# Substitutions in a nanobody designed against UPF0122 protein PPSC2_09710

A lysine, flanked by a glutamate and a leucine, lies in a helical stretch of the target, UPF0122 protein PPSC2_09710. The sequence studied may represent one domain of the protein.

Target sequence: MSQENRLEKTNRINRLFDFYEPLLTEKQQMFLKYYFHDDFSLGEIASEFQISRQAVYEHIKRAEQVLEMYEEKLGLLSKHERRIQDLEELNATLYDAFGKVGKPDKDTLQHVQQIVNRLQEL

Starting nanobody: QVQLVESGGGLVQAGGSLRLSCAASGRTSSIYATGWFRQAPGKEREFVAVVNWSGDRIDYAHSVKGRFTISRDNAKNTVYLQMNSLKPEDTAVYYCAVIGLRRFRGLLAYWGQGTQVTVSS

A model of the two together, with the target as the first chain:
Amino acid sequence: MSQENRLEKTNRINRLFDFYEPLLTEKQQMFLKYYFHDDFSLGEIASEFQISRQAVYEHIKRAEQVLEMYEEKLGLLSKHERRIQDLEELNATLYDAFGKVGKPDKDTLQHVQQIVNRLQEL
Amino acid sequence: QVQLVESGGGLVQAGGSLRLSCAASGRTSSIYATGWFRQAPGKEREFVAVVNWSGDRIDYAHSVKGRFTISRDNAKNTVYLQMNSLKPEDTAVYYCAVIGLRRFRGLLAYWGQGTQVTVSS
């Protein structure tokens, strides 16, 4: 459970970064990329920027807080996740409806699901 | 492509007011929000205010709440920042950014060139 919570936090920060990276400063982007994308340790980052491990931690913590602040202000990740969840639910409902009550053409069901998948990716 | 032109900056005495404008032109099919940011000398750029396209989500940095008001004029494709009760610490280059959604993934930001606001004591 604790290990799962750490993975969930990392996944959340990476998703926030994907949405809000264009609003971050260059420094904020670099610290988040090194730590969360490139999986550098605090010590490795400290050596790269010639600052203490504690200073690296503080930079990363502030950058995380900036991402969360943008989500508080804009809600883009939450809105995106709700849309994807609704599309997945729609897709499942269509599959069940056509698979259970009639003789829908298998190719038609697959085509509808492909369209839903494309809308989710666009 | 979106082109942004900020205007309305200048020199003003503490306690005074300025109104910044951000006029958008060009092509984007999915503007989600427009925001104002500022950068003081020697400091990192910081968030000031944001309004979404529908106008139902407006927010401000704590340091400017109650003094600044963001608004939009859809007919002019322009977003305004009314800045009242200005303080010397509000001195900065103010940038607007148009925030767009790529269809189904991610976000794009287009930045203006900035307008200087200087508040003298």
């Amino acid at each position: 459970m604790s290990q799962e919570n750490r993975l969930e936090k990392t996944n959340r920060i990476n998703r926030l970064f994907d949405f809000y990276e264009p609003l971050l400063t260059e420094k904020q982007q670099m610290f988040l990329k090194y730590y969360f994308h490139d999986d550098f340790s605090l010590g490795e980052i400290a050596s790269e920027f010639q600052i203490s491990r504690q200073a690296v931690y503080e930079h990363i913590k502030r950058a995380e807080q900036v991402l969360e602040m943008y989500e508080e202000k804009l809600g883009l990740l939450s809105k995106h996740e709700r849309r994807i969840q609704d599309l997945e639910e729609l897709n499942a409902t269509l599959y069940d409806a056509f698979g259970k009550v009639g003789k829908p053409d298998k190719d038609t069901l697959q085509h509808v699901q492909q369209i839903v998948n494309r809308l989710q990716e666009l | 492509q979106v082109q942004l032109v900020e205007s309305g900056g200048g020199l003003v005495q503490a306690g005074g007011s300025l109104r910044l404008s951000c006029a958008a032109s060009g092509r984007t099919s999915s503007i989600y929000a427009t925001g104002w940011f500022r950068q003081a000398p020697g400091k990192e750029r910081e968030f000031v205010a944001v309004v979404n396209w529908s106008g139902d989500r407006i927010d401000y940095a704590h340091s400017v709440k109650g003094r600044f008001t963001i608004s939009r004029d859809n007919a002019k494709n322009t977003v305004y920042l009314q800045m009242n009760s200005l303080k010397p610490e509000d001195t900065a280059v103010y940038y607007c950014a148009v925030i767009g959604l790529r269809r189904f993934r991610g976000l794009l930001a287009y930045w203006g060139q900035g307008t200087q606001v200087t508040v003298s004591s």

All structures and binding effects were computed, and none was measured. Each variant was built on and compared with the incumbent, the best design up to that point. Numbering is sequential along each chain and follows no antibody scheme. Substitutions always refer to the binder, whose starting form had no reliably modelled position on the target.

## 1. Leu107Asn

For Leu107Asn, in CDR3, the predicted direction of binding was downward. The substitution replaced a hydrophobic side chain with a polar amide. Neither design had a dependable pose, so contacts could not explain the decline. Leu107 was retained.

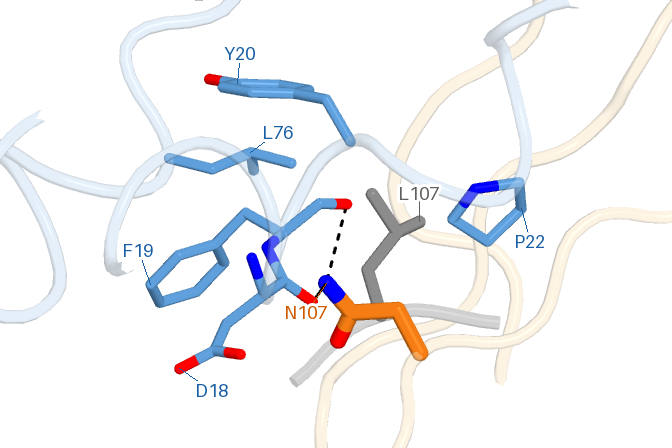
Leu107Asn with target Asp18, Phe19, Tyr20, Pro22 and Leu76; in close-ups the old side chain is gray, the new one orange and the target's residues blue. Here and below, any dashes link polar atoms that lie close in one sampled model; the text follows the consensus of the predictions, so the two can differ.

## 2. Asn52Leu

The predicted effect of Asn52Leu, in CDR2, was much stronger binding. A well-defined pose emerged, although Leu52 itself only grazed target Lys73 and Leu74. A nonpolar side chain may suit that edge better than an amide, but so light a contact hardly accounted for the gain. This variant became the incumbent.

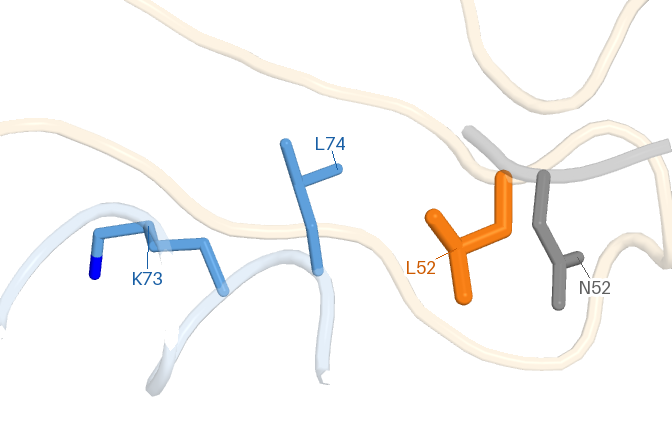
Asn52Leu beside target Lys73 and Leu74.

## 3. Asp59Trp

With Asp59Trp, in CDR2, computed affinity decreased sharply relative to the incumbent. Asp59 had packed against target Lys73 and formed a salt bridge with it, whereas the variant could not be placed reliably. Tryptophan removed the complementary charge and added considerable bulk, and either change may have contributed. Asp59 stayed.

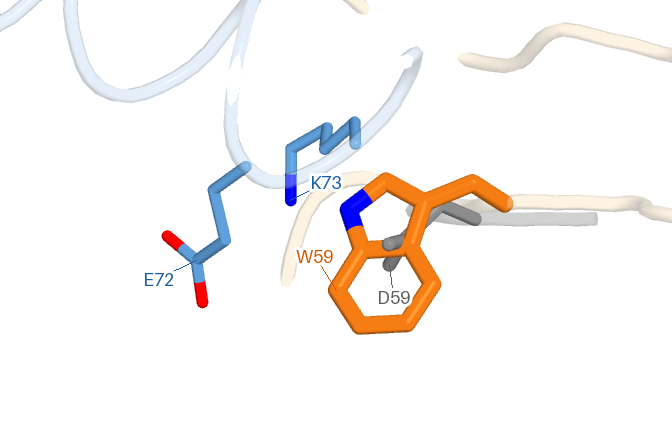
Asp59Trp near target Glu72 and Lys73.

## 4. Asp59Asn/Ile99Arg/Phe104Trp/Gly106Ser

Introducing Asp59Asn/Ile99Arg/Phe104Trp/Gly106Ser gave far looser predicted binding, and the pose became uncertain. In CDR3, Ile99 had rested on target Leu23 and Leu74, Gly106 had brushed Asp18 and Phe19, and Phe104 had lacked a stable partner. Placing arginine against two leucines and neutralizing binder Asp59 were both plausible liabilities, but neither was isolated. The set was discarded.

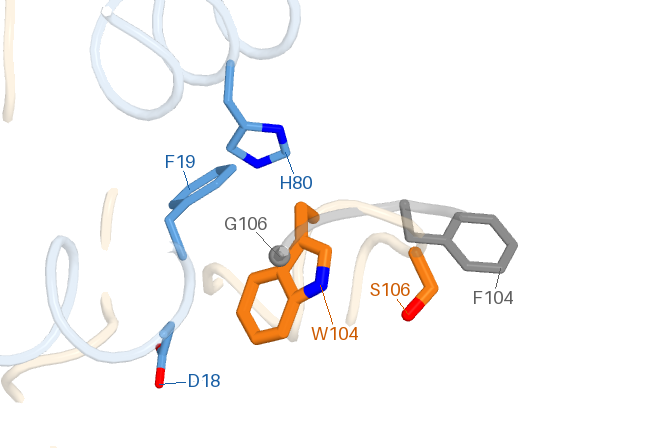
Phe104Trp and Gly106Ser with target Asp18, Phe19 and His80.

## 5. Leu101Val/Arg102Tyr/Arg103Ile/Phe104Arg

The CDR3 set Leu101Val/Arg102Tyr/Arg103Ile/Phe104Arg improved modelled binding. Leu101 had packed on target Leu76, and Val101 added Phe19 and His80. Binder positions 102 to 104, previously without persistent contacts, all engaged the target. Tyr102 met Leu122, and Ile103 lay against Arg83, Ile84, Leu87 and Gln120. Arg104 packed on Gln120 and Glu121 and hydrogen-bonded to Gln120, including between backbones.

Binder Tyr32 lost a hydrogen bond to the target Leu74 backbone, and binder Leu107 left target Leu76. The broader interface apparently outweighed these losses, though no single substitution could be credited. All four were carried forward.

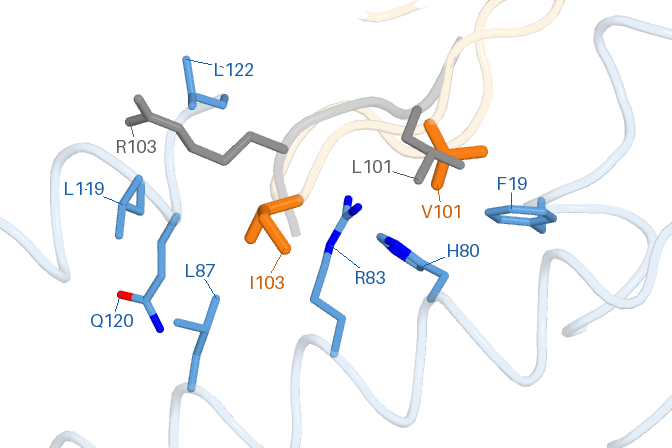
Arg103Ile and Leu101Val with target Phe19, His80, Arg83, Leu87, Gln120 and Leu122, the old binder laid onto the new pose.

## 6. Gly106Val

Gly106Val, in CDR3, yielded a much worse predicted binder. Glycine had lightly touched target Phe19 and His80, while valine kept no consistent contact. Binder Glu44 exchanged its packing on target Thr25 and Lys27 for a hydrogen bond to Gln28, and binder Phe47 left target Tyr70. These distant changes suggested that the branched side chain altered the loop and shifted the binder. Gly106 was kept.

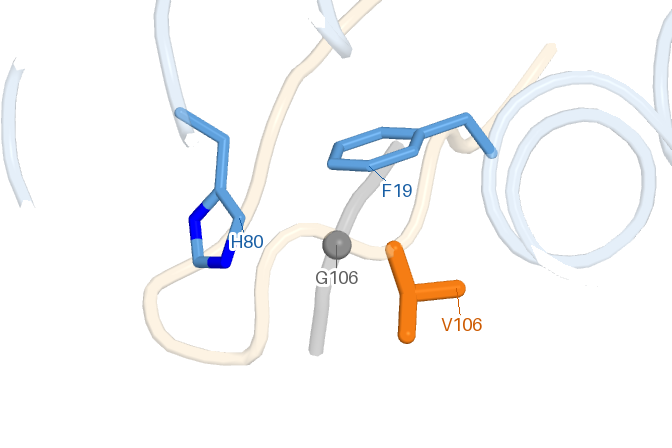
Gly106Val near target Phe19 and His80.

## 7. Arg57Ile/Val101Leu/Ile103Leu/Arg104Phe

For Arg57Ile/Val101Leu/Ile103Leu/Arg104Phe, predicted binding moved steeply downward. Arg57, in CDR2, had hydrogen-bonded to the backbone of target Glu72 and Lys73, and Arg104 to Gln120; their nonpolar replacements held no lasting contacts. Leu101 traded target Leu76 for Lys79 and Arg83, and Leu103 no longer reached Gln120. The lost hydrogen bonds offered a reasonable explanation, but the four effects could not be separated. The incumbent stood.

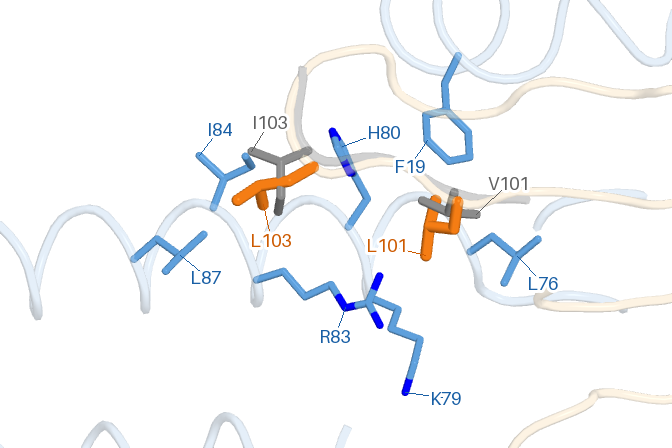
Ile103Leu and Val101Leu with target Phe19, Leu76, Lys79, His80, Arg83, Ile84 and Leu87.

## 8. Ala109Arg

The expected effect of Ala109Arg, in CDR3, was much weaker binding. Alanine had packed on target Pro22, and with arginine no credible pose remained. A long, charged side chain probably fitted poorly where a methyl group had met the nonpolar proline ring. Ala109 was retained.

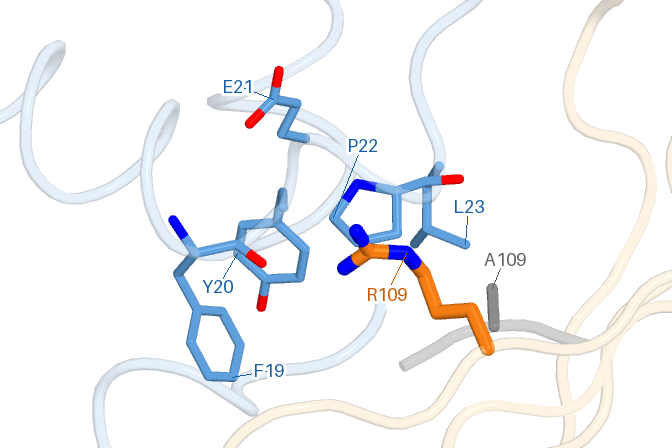
Ala109Arg with target Phe19, Tyr20, Glu21, Pro22 and Leu23, the variant laid onto the earlier design's pose.

## 9. Val50Met

With Val50Met, in CDR2, modelled affinity fell below that of the incumbent. Both side chains packed on target Leu74, so the contacts did not reveal the cause. Compact valine may have fitted better than the longer, more flexible methionine, and it stayed in the design.

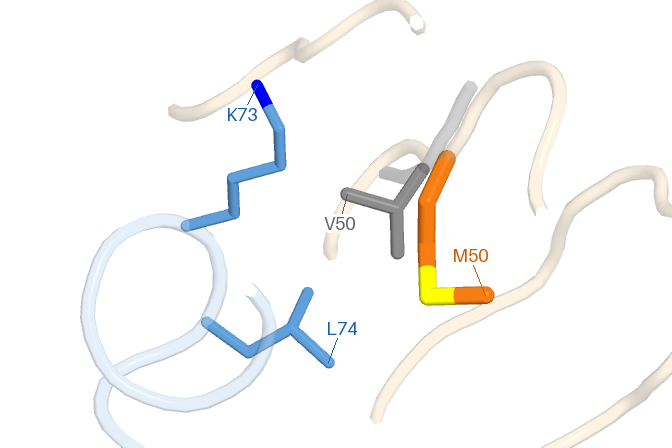
Val50Met beside target Lys73 and Leu74.

## 10. Arg57Lys

Introducing Arg57Lys, in CDR2, left predicted binding about steady. Arginine had packed on target Lys73 and hydrogen-bonded to the backbone of Glu72 and Lys73, whereas lysine only skimmed both. Those bonds therefore seemed dispensable, at least when a long, positive side chain remained. The incumbent kept Arg57.

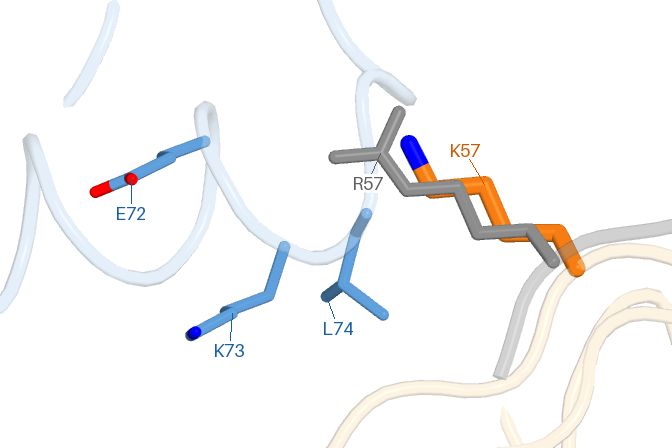
Arg57Lys with target Glu72, Lys73 and Leu74.

## 11. Gly106Leu

Gly106Leu, in CDR3, severely impaired computed binding. Leucine lost glycine's light contact with target Phe19 and His80. Binder Val101 also left target Phe19, and binder Arg57 lost its bond to the Lys73 backbone. New contacts from binder Tyr32 to target Leu74 and from binder Glu44 to target Gln28 evidently did not compensate. Together with the valine result, this suggested a need for glycine's small size or backbone freedom. Gly106 remained.

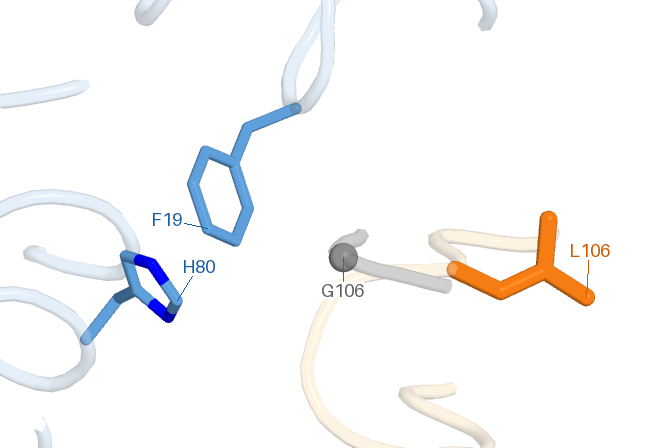
Gly106Leu near target Phe19 and His80.

## 12. Tyr102His

Tyr102His, in CDR3, produced essentially no change in predicted binding. Tyrosine had packed on the target's terminal Leu122, while the smaller histidine made only glancing contact with His80 and Arg83. The tyrosine contact thus appeared to contribute little. The substitution was not adopted.

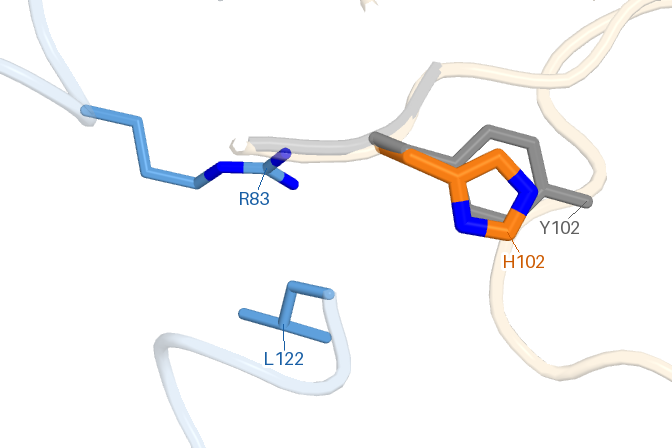
Tyr102His with target Arg83 and Leu122.

## 13. Tyr32Phe/Tyr102Asp/Ile103Phe/Leu107Lys

For Tyr32Phe/Tyr102Asp/Ile103Phe/Leu107Lys, the computed direction of binding was sharply downward, and the variant had no trustworthy pose. Tyr32, in CDR1, had packed on target Leu76, Tyr102 on Leu122, and Ile103 on the patch around Ile84 and Leu87. Leu107 had nestled among target Phe19, Tyr20, Pro22 and Leu23. A lysine in that hydrophobic cluster was a likely cost, although the other substitutions may have shared responsibility. None was kept.

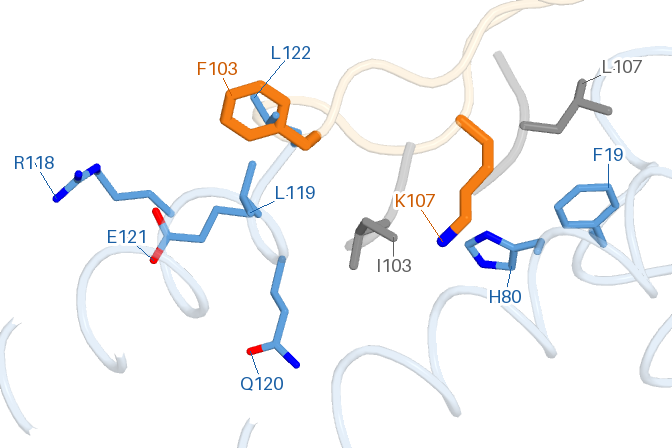
Ile103Phe and Leu107Lys with target Phe19, His80 and Arg118 through Leu122, the variant laid onto the earlier design's pose.

## 14. Tyr32Glu

The predicted effect of Tyr32Glu, in CDR1, was stronger binding. Glutamate preserved tyrosine's packing on target Leu76 and added salt bridges to Lys79 and Arg83. Its methylene groups could still lie against the leucine while its carboxylate reached the basic pair, which probably explained the gain. This variant became the incumbent.

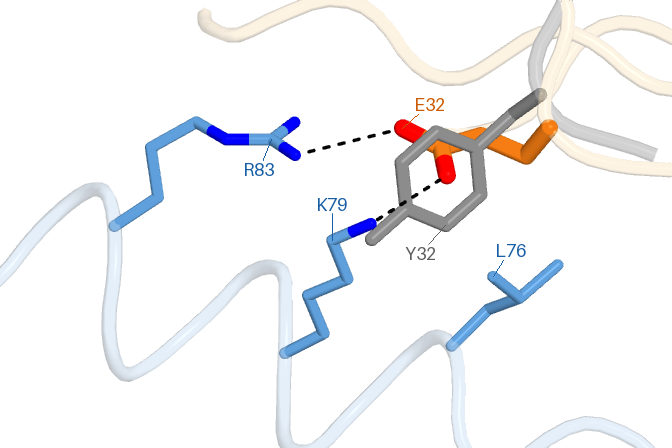
Tyr32Glu with target Leu76, Lys79 and Arg83.

## 15. Ser54Glu

With Ser54Glu, in CDR2, modelled affinity roughly matched that of the incumbent. Serine had no regular partner, and glutamate formed a salt bridge with target Lys79. That lysine was already paired with binder Glu32, so a second acid may have added too little to repay the cost of shedding water. Ser54 was retained.

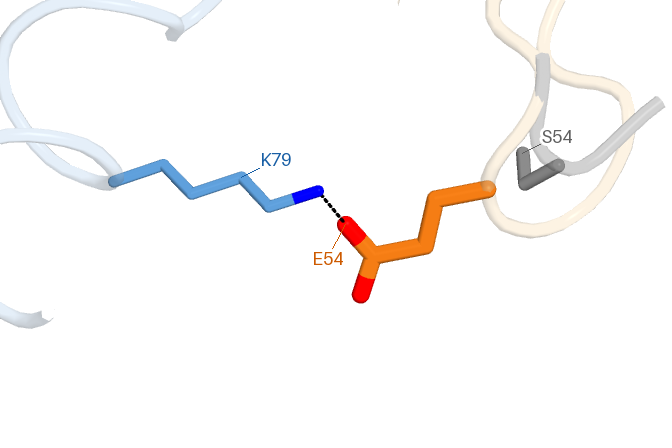
Ser54Glu beside target Lys79.

## 16. Leu107Gly

Introducing Leu107Gly, in CDR3, greatly loosened predicted binding. Leucine had packed on target Phe19, Tyr20, Pro22 and Leu23, but glycine merely brushed Asp18 and Phe19. The binder's framework also shifted: Phe37 moved from target Tyr70 to Pro22 and Leu23, Glu44 left Thr25, and Arg45 lost its bond to the Leu23 backbone. Leu107 appeared to be a hydrophobic anchor, consistent with the earlier asparagine and lysine variants, and it was kept.

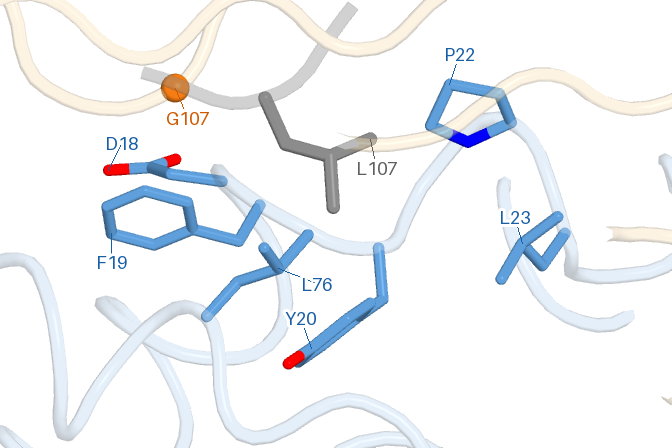
Leu107Gly with target Asp18, Phe19, Tyr20, Pro22, Leu23 and Leu76.

## 17. Val50Glu/Asp59Ala/Arg104Asn/Ala109Ile

Val50Glu/Asp59Ala/Arg104Asn/Ala109Ile impaired computed binding. Glu50 still packed on target Leu74, now placing a charge beside a nonpolar partner. Ala59 kept contact with target Lys73 but could not form the salt bridge. Arg104 had by this stage only packed on target Glu121, and Asn104 instead packed on and hydrogen-bonded to Gln110. Ile109 met target Leu23 in place of Pro22.

Binder Glu44 also lost its salt bridge to target Lys27, and binder Phe37 left target Tyr70. The decline could not be assigned to one substitution, and the set was dropped.

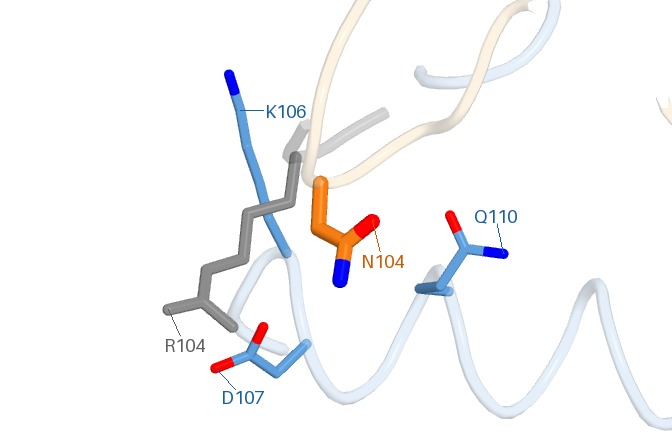
Arg104Asn with target Lys106, Asp107 and Gln110, the old binder laid onto the new pose.

## Final design

The best design was the incumbent from variant 14, carrying Tyr32Glu/Asn52Leu/Leu101Val/Arg102Tyr/Arg103Ile/Phe104Arg. It was predicted to bind far better than the starting nanobody, with a confidently modelled interface.

Final sequence: QVQLVESGGGLVQAGGSLRLSCAASGRTSSIEATGWFRQAPGKEREFVAVVLWSGDRIDYAHSVKGRFTISRDNAKNTVYLQMNSLKPEDTAVYYCAVIGVYIRRGLLAYWGQGTQVTVSS

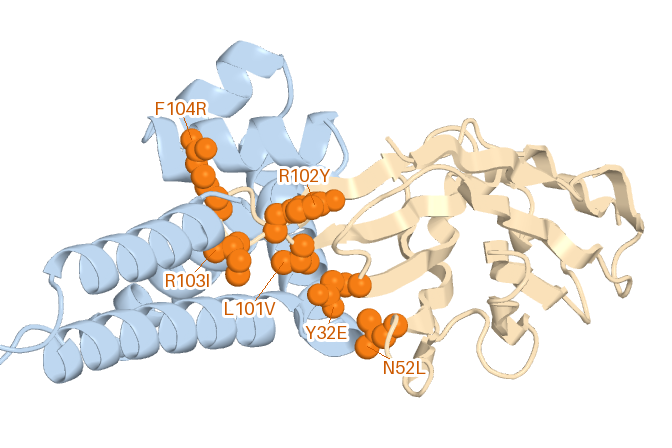
The whole final complex, with the target pale blue, the binder pale orange and side chains that differ from the start as orange spheres.

## What the predictions favored

On the target's hydrophobic surfaces, the predictions favored aliphatic side chains. Binder Leu107 covered Phe19, Tyr20, Pro22 and Leu23, supported by Ala109 on Pro22 and by Ile99 and Trp111 on Leu23. Val50 met Leu74, Val101 met Phe19, Leu76 and His80, and Ile103 reached Arg83, Leu87 and Gln120, although the last two binder residues were never tested alone. Leucine was strongly preferred to asparagine at binder position 52, despite making little contact.

Acidic residues suited the target's basic ones: binder Glu32 paired with Lys79 and Arg83, Asp59 with Lys73, and Glu44 with Lys27. The unchanged framework also contributed Phe37 and Phe47 against target Tyr70, and Arg45 hydrogen bonds to the backbone of Leu23 and Leu24.

The models argued against bulk at binder position 106, a polar residue or glycine at 107, arginine at 109, tryptophan at 59 and methionine at 50. Lysine at 57, histidine at 102 and glutamate at 54 were tolerated without predicted benefit.